# Nanobody contacts with a tRNA-binding domain

The target is the tRNA-binding domain of methionine–tRNA ligase from Halalkalibacterium halodurans.

Target sequence: DFSKVELRIAEVIDAEPVKKADRLLKIQLDLGYEKRQVVSGIAKYYSPSDLIGKKVICVTNLKPVKLRGELSQGMILAGSEGDQLRLATVDGALPNGSLVK

Starting nanobody, numbered sequentially along the chain: QVQLQESGGGLVQPGGSLRLSCAASGFIFLLYYMYWVRQAPEKGLEWVSTIFPLEDLTYYKDSVKGRFTVSRDNAKNTLYLQMNSLKPEDAAQYYCAKHDKVAEIDSTEGLSRGQGTQVTVSS

Backbone model:
């Protein structure tokens, strides 16, 4: 089943807090072939300004949901240990939308 | 074929605990927000809890916060609900569920759900 998960490199082009949701950020991602909003529970670890320009790994075939009225069309991957969380990324330059295997 | 199979219900005294499980098959479990909902006799379907697919983030109905804990094991395609400090008002048929269409994180409309497992709280 995991092989059916689609992962692609995306660039954060905007991020904002979600109203009345202190753990959520609404994040605009550039996938090259399109742009999407995702809602992510990383507000405790990252400010919006920390995110602009970052390359992230996006699950692009996640079932969409609304979180506090905001549409989320994906999920960005992170590693975590205890109370620490760090976004997963690539170690060099790749075009937005590149497949991650 | 989508299957959601709940188990772990039973009879418990007030203040007691139960752990519900839900075995999922027929869909890519780790791509879905998973839900617990419940229905008491002669009442509508009530949202209880939601858990994110890949993030450690959970949402709860206010009346169960601090008493119930939802978790998931994506490697085993299994959803769990640990219920502590059970009260008579928690008695209900509990369902494991998912949405197939875009819905709010706490919505009960348009759910695909299992057959449920009965939780009864009485002395």
């Amino acid at each position: 089943d995991f092989s059916k998960v689609e992962l692609r490199i995306a660039e954060v082009i905007d991020a904002e807090p979600v109203k009345k949701a202190d753990r959520l950020l609404k994040i605009q991602l550039d996938l090259g072939y399109e742009k999407r909003q995702v809602v992510s529970g990383i507000a405790k670890y990252y400010s919006p300004s920390d995110l602009i320009g970052k390359k992230v790994i996006c699950v692009t075939n996640l079932k969409p949901v609304k979180l506090r009225g905001e549409l989320s069309q994906g999920m960005i991957l992170a590693g975590s240990e205890g109370d620490q969380l760090r976004l997963a990324t690539v170690d060099g330059a790749l075009p937005n939308g590149s497949l991650v295997k | 074929q989508v299957q959601l199979q709940e188990s772990g219900g039973g009879l418990v005294q007030p203040g007691g605990s139960l752990r519900l499980s839900c075995a999922a098959s027929g869909f890519i479990f780790l791509l879905y927000y998973m839900y617990w909902v419940r229905q008491a006799p002669e009442k509508g379907l009530e949202w209880v809890s939601t858990i994110f697919p890949l993030e450690d983030l959970t949402y709860y109905k206010d009346s169960v916060k601090g008493r119930f804990t939802v978790s998931r094991d994506n490697a085993k395609n299994t959803l769990y609900l640990q219920m502590n400090s059970l009260k008579p008002e928690d008695a209900a048929q509990y369902y494991c569920a998912k949405h197939d269409k875009v819905a709010e994180i706490d919505s009960t409309e348009g759910l695909s759900r299992g057959q449920g497992t009965q939780v009864t709280v009485s002395s």

All structures and binding outcomes here are computer predictions, not measurements.

## CDR1 and CDR3 along the target's backbone

The first variant gives the binder valine in place of Tyr32, isoleucine in place of Tyr33, aspartate in place of Ala103 and glutamine in place of Glu104. It ranks far lower, so the starting sequence remains the working design. Originally, the tyrosines rest against target Lys63 and Val65, while Glu104 hydrogen-bonds to the backbone of target Arg68 and Gly69. The variant cannot be placed reliably, and no single swap can be blamed.

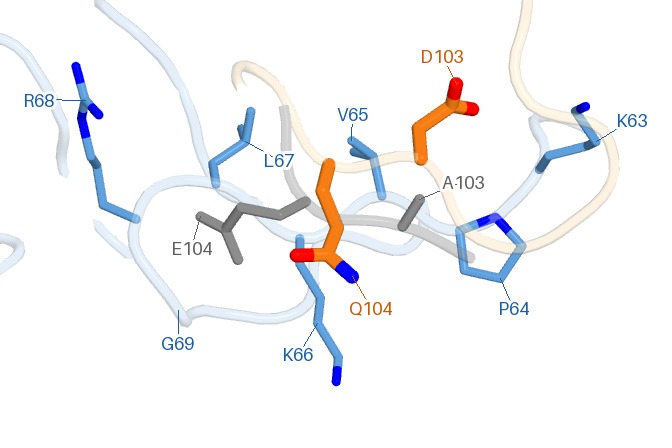
Aspartate in place of Ala103 and glutamine in place of Glu104 beside target Lys63 through Gly69, with old side chains gray, new ones orange and target residues blue. Throughout, dashed lines are the polar contacts of just the one model drawn; some don't hold up in repeat predictions, and the text doesn't count them.

Next come isoleucine in place of Leu31, asparagine in place of Tyr33, glycine in place of Pro53 and methionine in place of Glu55. Together they are predicted to impair binding. Ile31 loses target Val5, Asn33 only grazes target Val65, and Gly53 gives up target Leu62 and Met75. The binder shifts, and new contacts, including Met55 against target Met75, apparently fail to replace the lost nonpolar packing.

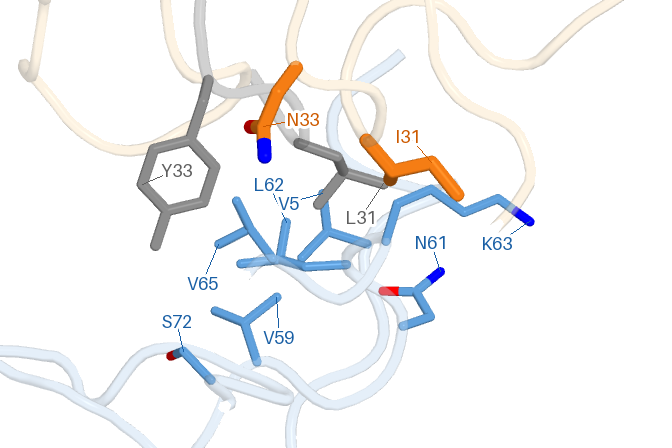
Isoleucine in place of Leu31 and asparagine in place of Tyr33, with target Val5, Leu62 and Val65.

With methionine in place of Leu31 and aspartate in place of Ile105, the nanobody is less likely to bind, by the model. Binder Asp105 and Asp106 gain salt bridges to target Arg68, but Glu104 loses its bond to that residue's backbone, and position 31 loses its backbone hydrogen bond with target Lys63. The added charge pairs seem a poor trade for these bonds.

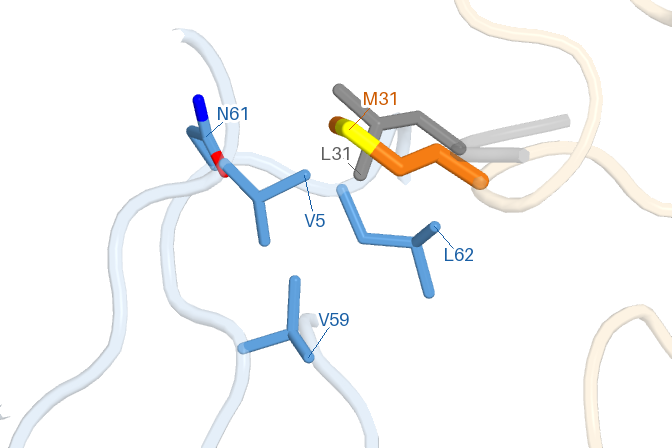
Methionine in place of Leu31, near target Val5, Asn61 and Leu62.

Another variant combines valine in place of Leu30, tyrosine in place of Leu54, methionine in place of Ala103 and glutamine in place of Glu104. It is predicted to destabilize the complex greatly. Tyr54 adds target Val59, but the shorter Val30 hardly reaches target Val5. Gln104 keeps the bond to target Gly69 while losing Lys66 and Arg68, perhaps because a neutral amide holds this loop less well than a carboxylate.

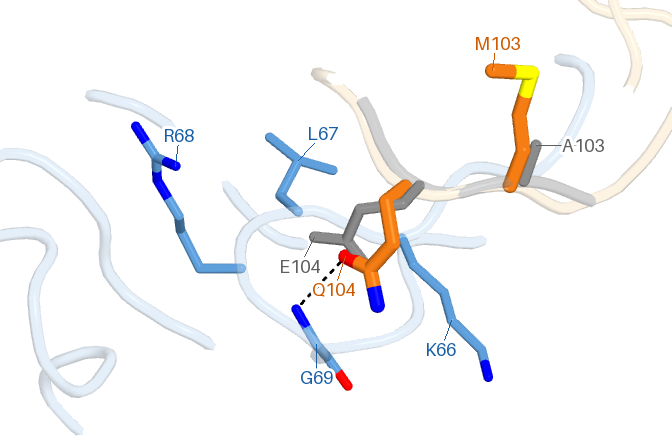
Glutamine in place of Glu104 and methionine in place of Ala103, beside target Lys66 through Gly69.

Tryptophan in place of Tyr32 and valine in place of Ala103 leave the ranking about level and are not kept. Either aromatic ring lies against target Lys63. Position 103 bonds to target Lys66 through its backbone, which valine supplies just as alanine does.

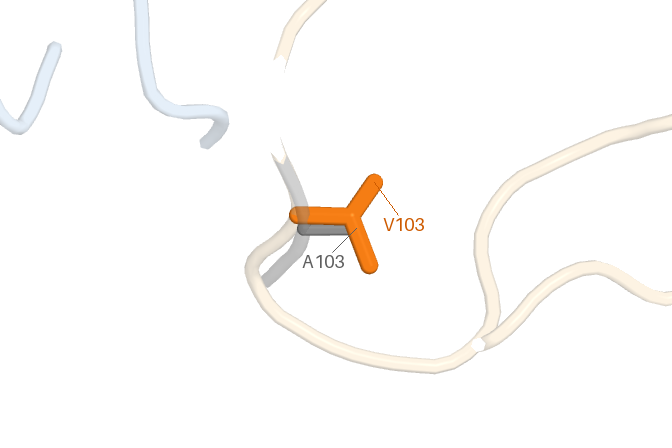
Valine in place of Ala103, with no target residue near enough to draw.

Now consider glutamate in place of Tyr32, methionine in place of Leu54, glutamine in place of Ala103 and tryptophan in place of Glu104. The set is expected to hurt. Glu32 forms a salt bridge with target Lys63, but binder Lys98 now sits near that same positive charge, and Leu31 loses its backbone bond. Trp104 lies against the target loop without glutamate's hydrogen bonds, suggesting that bulk is no substitute for them.

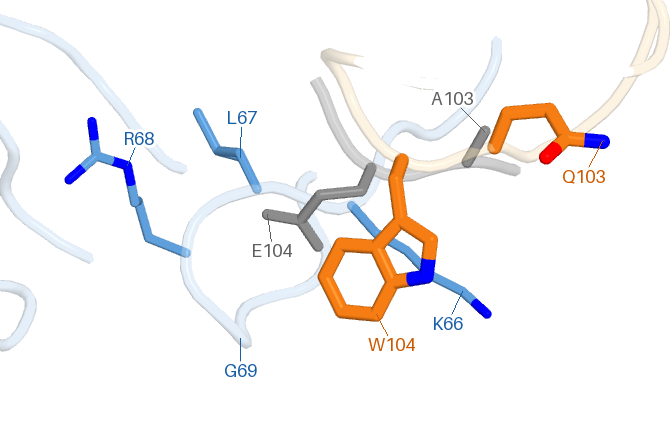
Tryptophan in place of Glu104 and glutamine in place of Ala103, with target Lys66 through Gly69.

Aspartate in place of Leu31, arginine in place of Tyr33, valine in place of Leu54 and arginine in place of Tyr59 rank far lower. No dependable bound arrangement emerges. In the working design, Leu31, Tyr33 and Leu54 cover target Val5, Leu62, Val65 and Met75. Putting charges against such nonpolar surface is plausibly costly, since they must shed water.

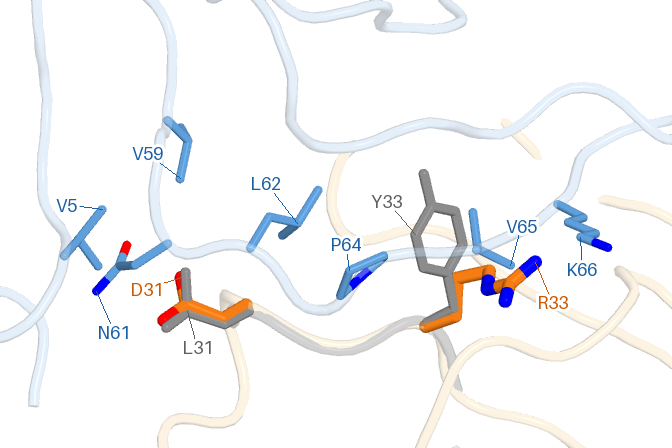
Aspartate in place of Leu31 and arginine in place of Tyr33, overlaid on the working design's pose near target Val5, Leu62 and Val65.

Taken alone, tryptophan in place of Tyr32 leaves predicted binding essentially unchanged. The larger ring still meets target Lys63, and a new contact between binder Leu54 and target Val59 brings no evident benefit. The working design keeps its tyrosine.

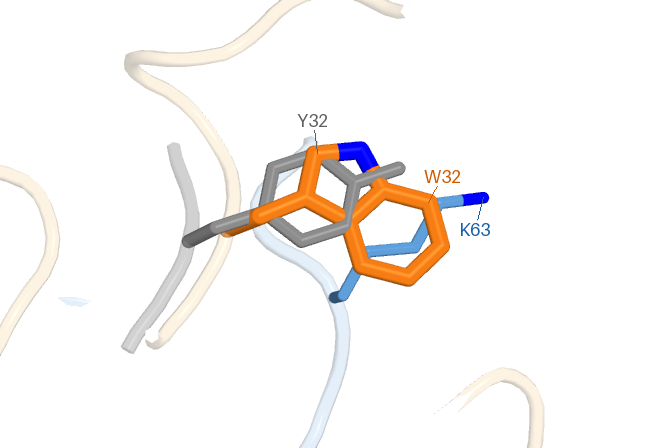
Tryptophan in place of Tyr32, beside target Lys63.

The next variant has phenylalanine in place of both Tyr33 and Leu54, tyrosine in place of Val102 and aspartate in place of Glu104. It is predicted to impair binding. The new rings add target Leu67, Val59 and Leu71, respectively. However, the shorter Asp104 makes no bond to target Arg68 or Gly69, and binder Leu31 loses its backbone bond. Those losses may outweigh the extra packing.

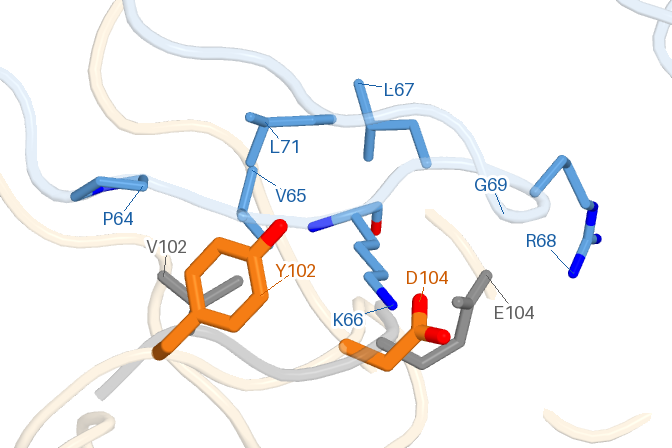
Aspartate in place of Glu104 and tyrosine in place of Val102, near target Lys66, Arg68, Gly69 and Leu71.

With leucine in place of Ile28, phenylalanine in place of Tyr32 and arginine in place of both Tyr33 and Tyr35, binding is much less likely, by the model. The binder's placement becomes uncertain. Both arginines replace rings near target Val65, so positive charge may suit this nonpolar spot, flanked by target lysines, poorly.

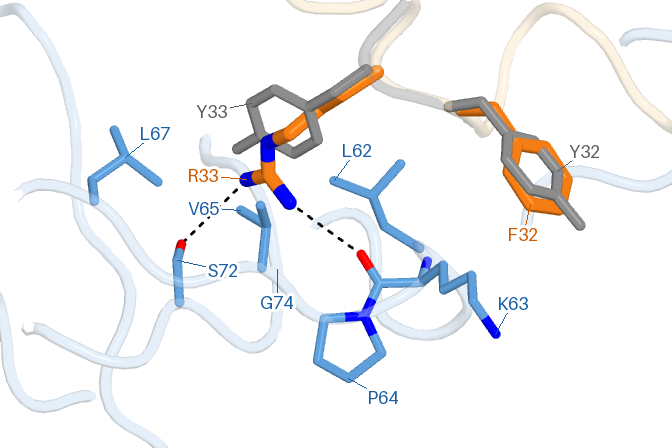
Arginine in place of Tyr33 and phenylalanine in place of Tyr32, with target Lys63, Val65 and Leu67.

## CDR2 near target Met75, and the flank of CDR3

Still on the starting sequence, take threonine in place of Ile28, phenylalanine in place of both Leu54 and Tyr59, and valine in place of Ala103. This variant is predicted to improve binding and becomes the working design. Phe54 extends from target Met75 to Val5 and Val59. Phe59, lacking tyrosine's hydroxyl, settles against target Leu24 and Leu67, while Thr28 and Val103 preserve the earlier contacts. Fuller hydrophobic coverage is a reasonable explanation, but no swap is isolated, and Phe54 also appears in a lower-ranking variant.

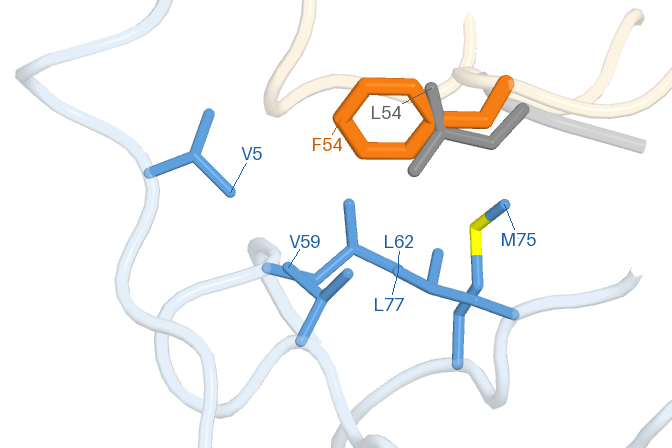
Phenylalanine in place of Leu54, among target Val5, Val59, Leu62, Met75 and Leu77.

Glycine in place of Val103 ranks about the same, and valine stays. The backbone bond with target Lys66 survives, although binder Phe54 slips off target Val5. The side chain at 103 thus appears to contribute little.

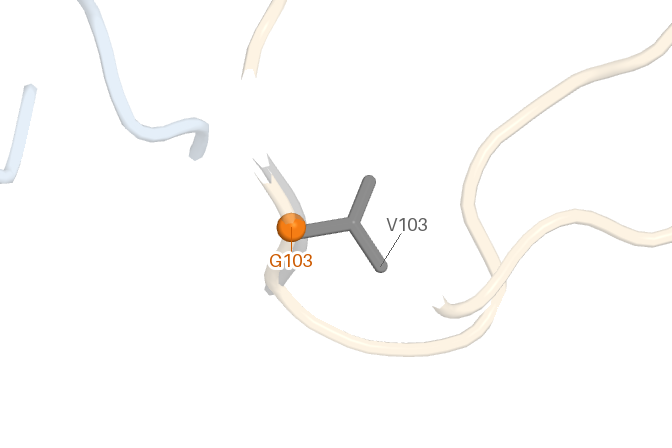
Glycine in place of Val103, with no target residue within drawing range.

Glutamine in place of Glu55 and arginine in place of Lys101 are expected to help, and both join the working design. Position 55 loses its steady contact with target Met75, and position 101 only brushes target Pro64 before and after. These contacts do not explain the gain.

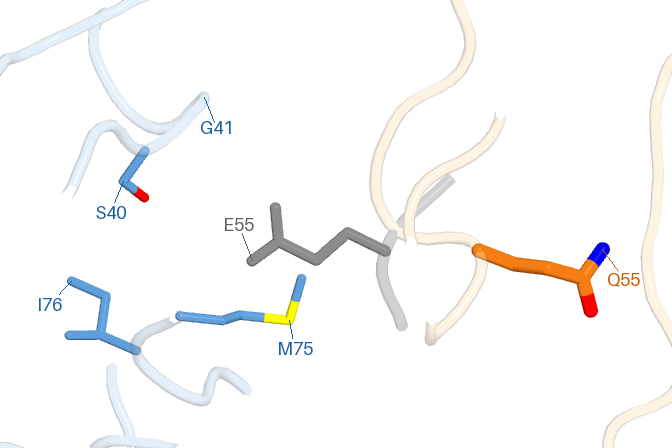
Glutamine in place of Glu55, near target Ser40, Gly41, Met75 and Ile76.

Isoleucine in place of Pro53 with arginine in place of Val102 is predicted to destabilize the complex severely. Ile53 retains target Leu62 and Met75, whereas Arg102 leaves target Pro64 and Val65 for Leu71 and remains beside Lys66. Lost compact packing, charge repulsion and the removal of proline's rigidity could each contribute.

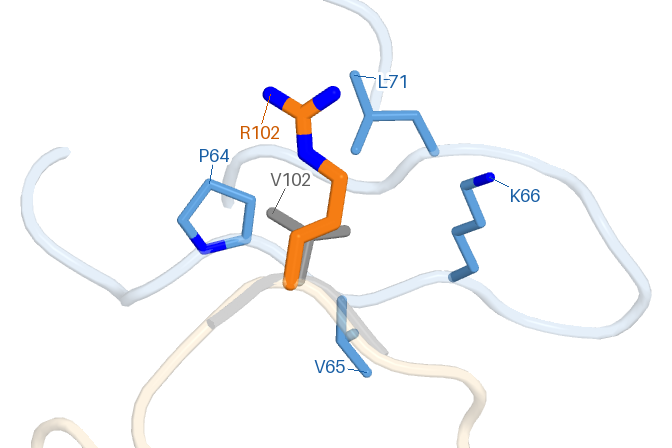
Arginine in place of Val102, with target Pro64, Val65, Lys66 and Leu71.

A variant with tyrosine in place of Phe59 and aspartate in place of Glu104 ranks lower. Tyr59 gives up target Leu67, and Asp104 loses the bonds to the backbone of target Arg68 and Gly69. Aspartate retains the charge but is a carbon shorter, which suggests that reach matters, although the two swaps cannot be separated.

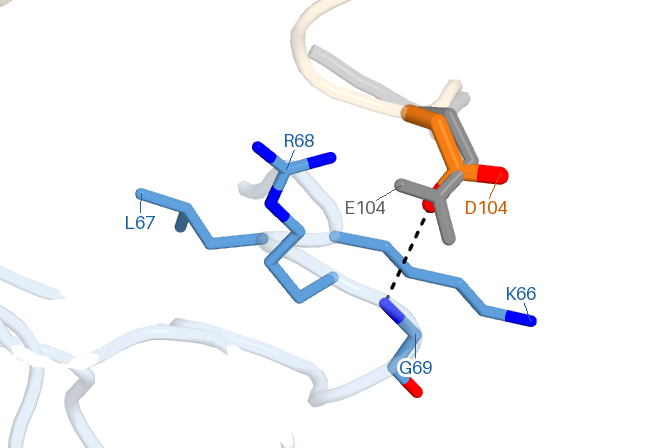
Aspartate in place of Glu104, beside target Lys66 through Gly69.

## Binder positions around target Val65 and Leu67

Serine in place of Phe52 is predicted to stabilize the complex and is carried forward. The old ring touches target Leu67 and Met75, while serine has no lasting target contact. Binder Asp56 gains target Met75, but binder Leu30, Tyr33 and Phe54 each lose some packing. The gain belongs to this swap, yet the contacts do not account for it; a smaller side chain might let the loop sit more comfortably.

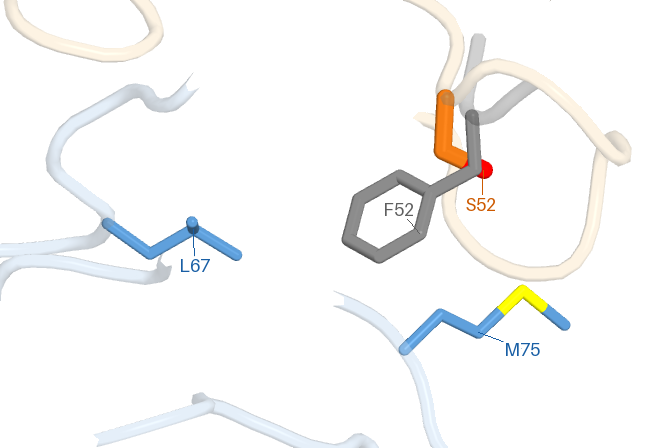
Serine in place of Phe52, near target Leu67 and Met75.

Arginine in place of Tyr33 and alanine in place of Val102 are expected to hurt badly, and neither is kept. Arg33 still touches target Val65 and even adds a hydrogen bond to the backbone of target Lys66, while Ala102 no longer reaches that lysine. Positive charge on a nonpolar site, reduced packing, or both may outweigh the new bond.

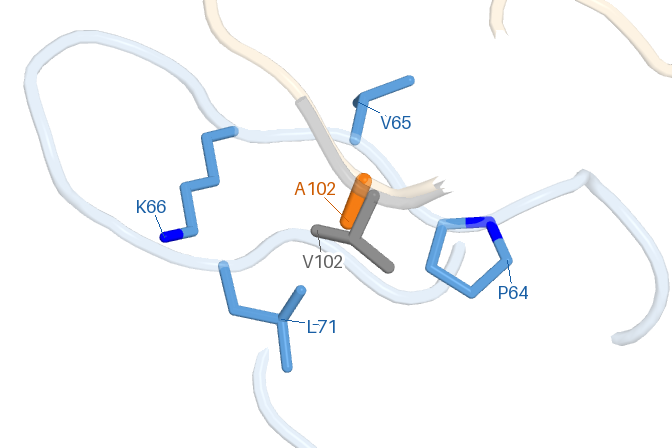
Alanine in place of Val102, with target Pro64, Val65, Lys66 and Leu71.

## The whole interface

The best design overall ranks far higher than the start and has a confidently predicted interface. It carries Thr28, Ser52, Phe54, Gln55, Phe59, Arg101 and Val103.

Final sequence: QVQLQESGGGLVQPGGSLRLSCAASGFTFLLYYMYWVRQAPEKGLEWVSTISPFQDLTFYKDSVKGRFTVSRDNAKNTLYLQMNSLKPEDAAQYYCAKHDRVVEIDSTEGLSRGQGTQVTVSS

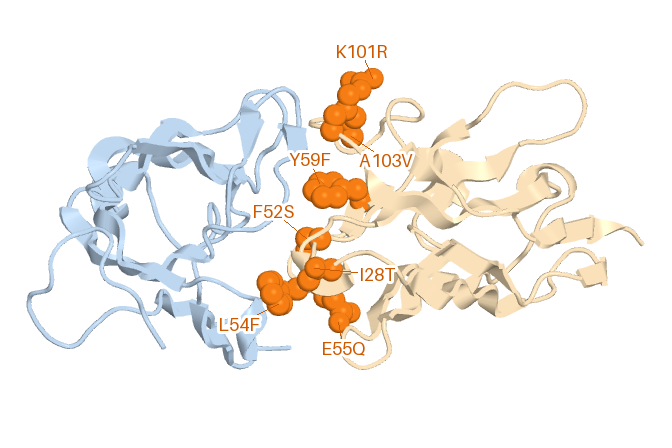
The final complex, with the target pale blue, the binder pale orange and side chains that differ from the start as orange spheres.

The predictions favor a binder that follows the target's backbone from Lys63 to Gly69. Binder Leu31 pairs its backbone with target Lys63, and binder Val103 and Ile105 do so with target Lys66. At 104, glutamate is the only residue tried that bonds to both target Arg68 and Gly69. Around these bonds, the favored binder side chains are leucine at 31, tyrosine at 33 against target Val65, proline at 53 against target Leu62, and compact valine at 102 against target Pro64 through Lys66. Every variant replacing one of these or Glu104 ranks lower, though always with other swaps present.

In CDR2, the predictions favor a small serine at 52 and, as part of a combination, phenylalanines at 54 and 59 facing target Met75 and Leu67. Binder position 32 accepts tyrosine or tryptophan, and 103 accepts alanine, valine or glycine. The patterns to avoid are arginine at 33 or 102, an acid that is too short at 104, and salt bridges or bulk gained at the expense of hydrogen bonds to the target's backbone.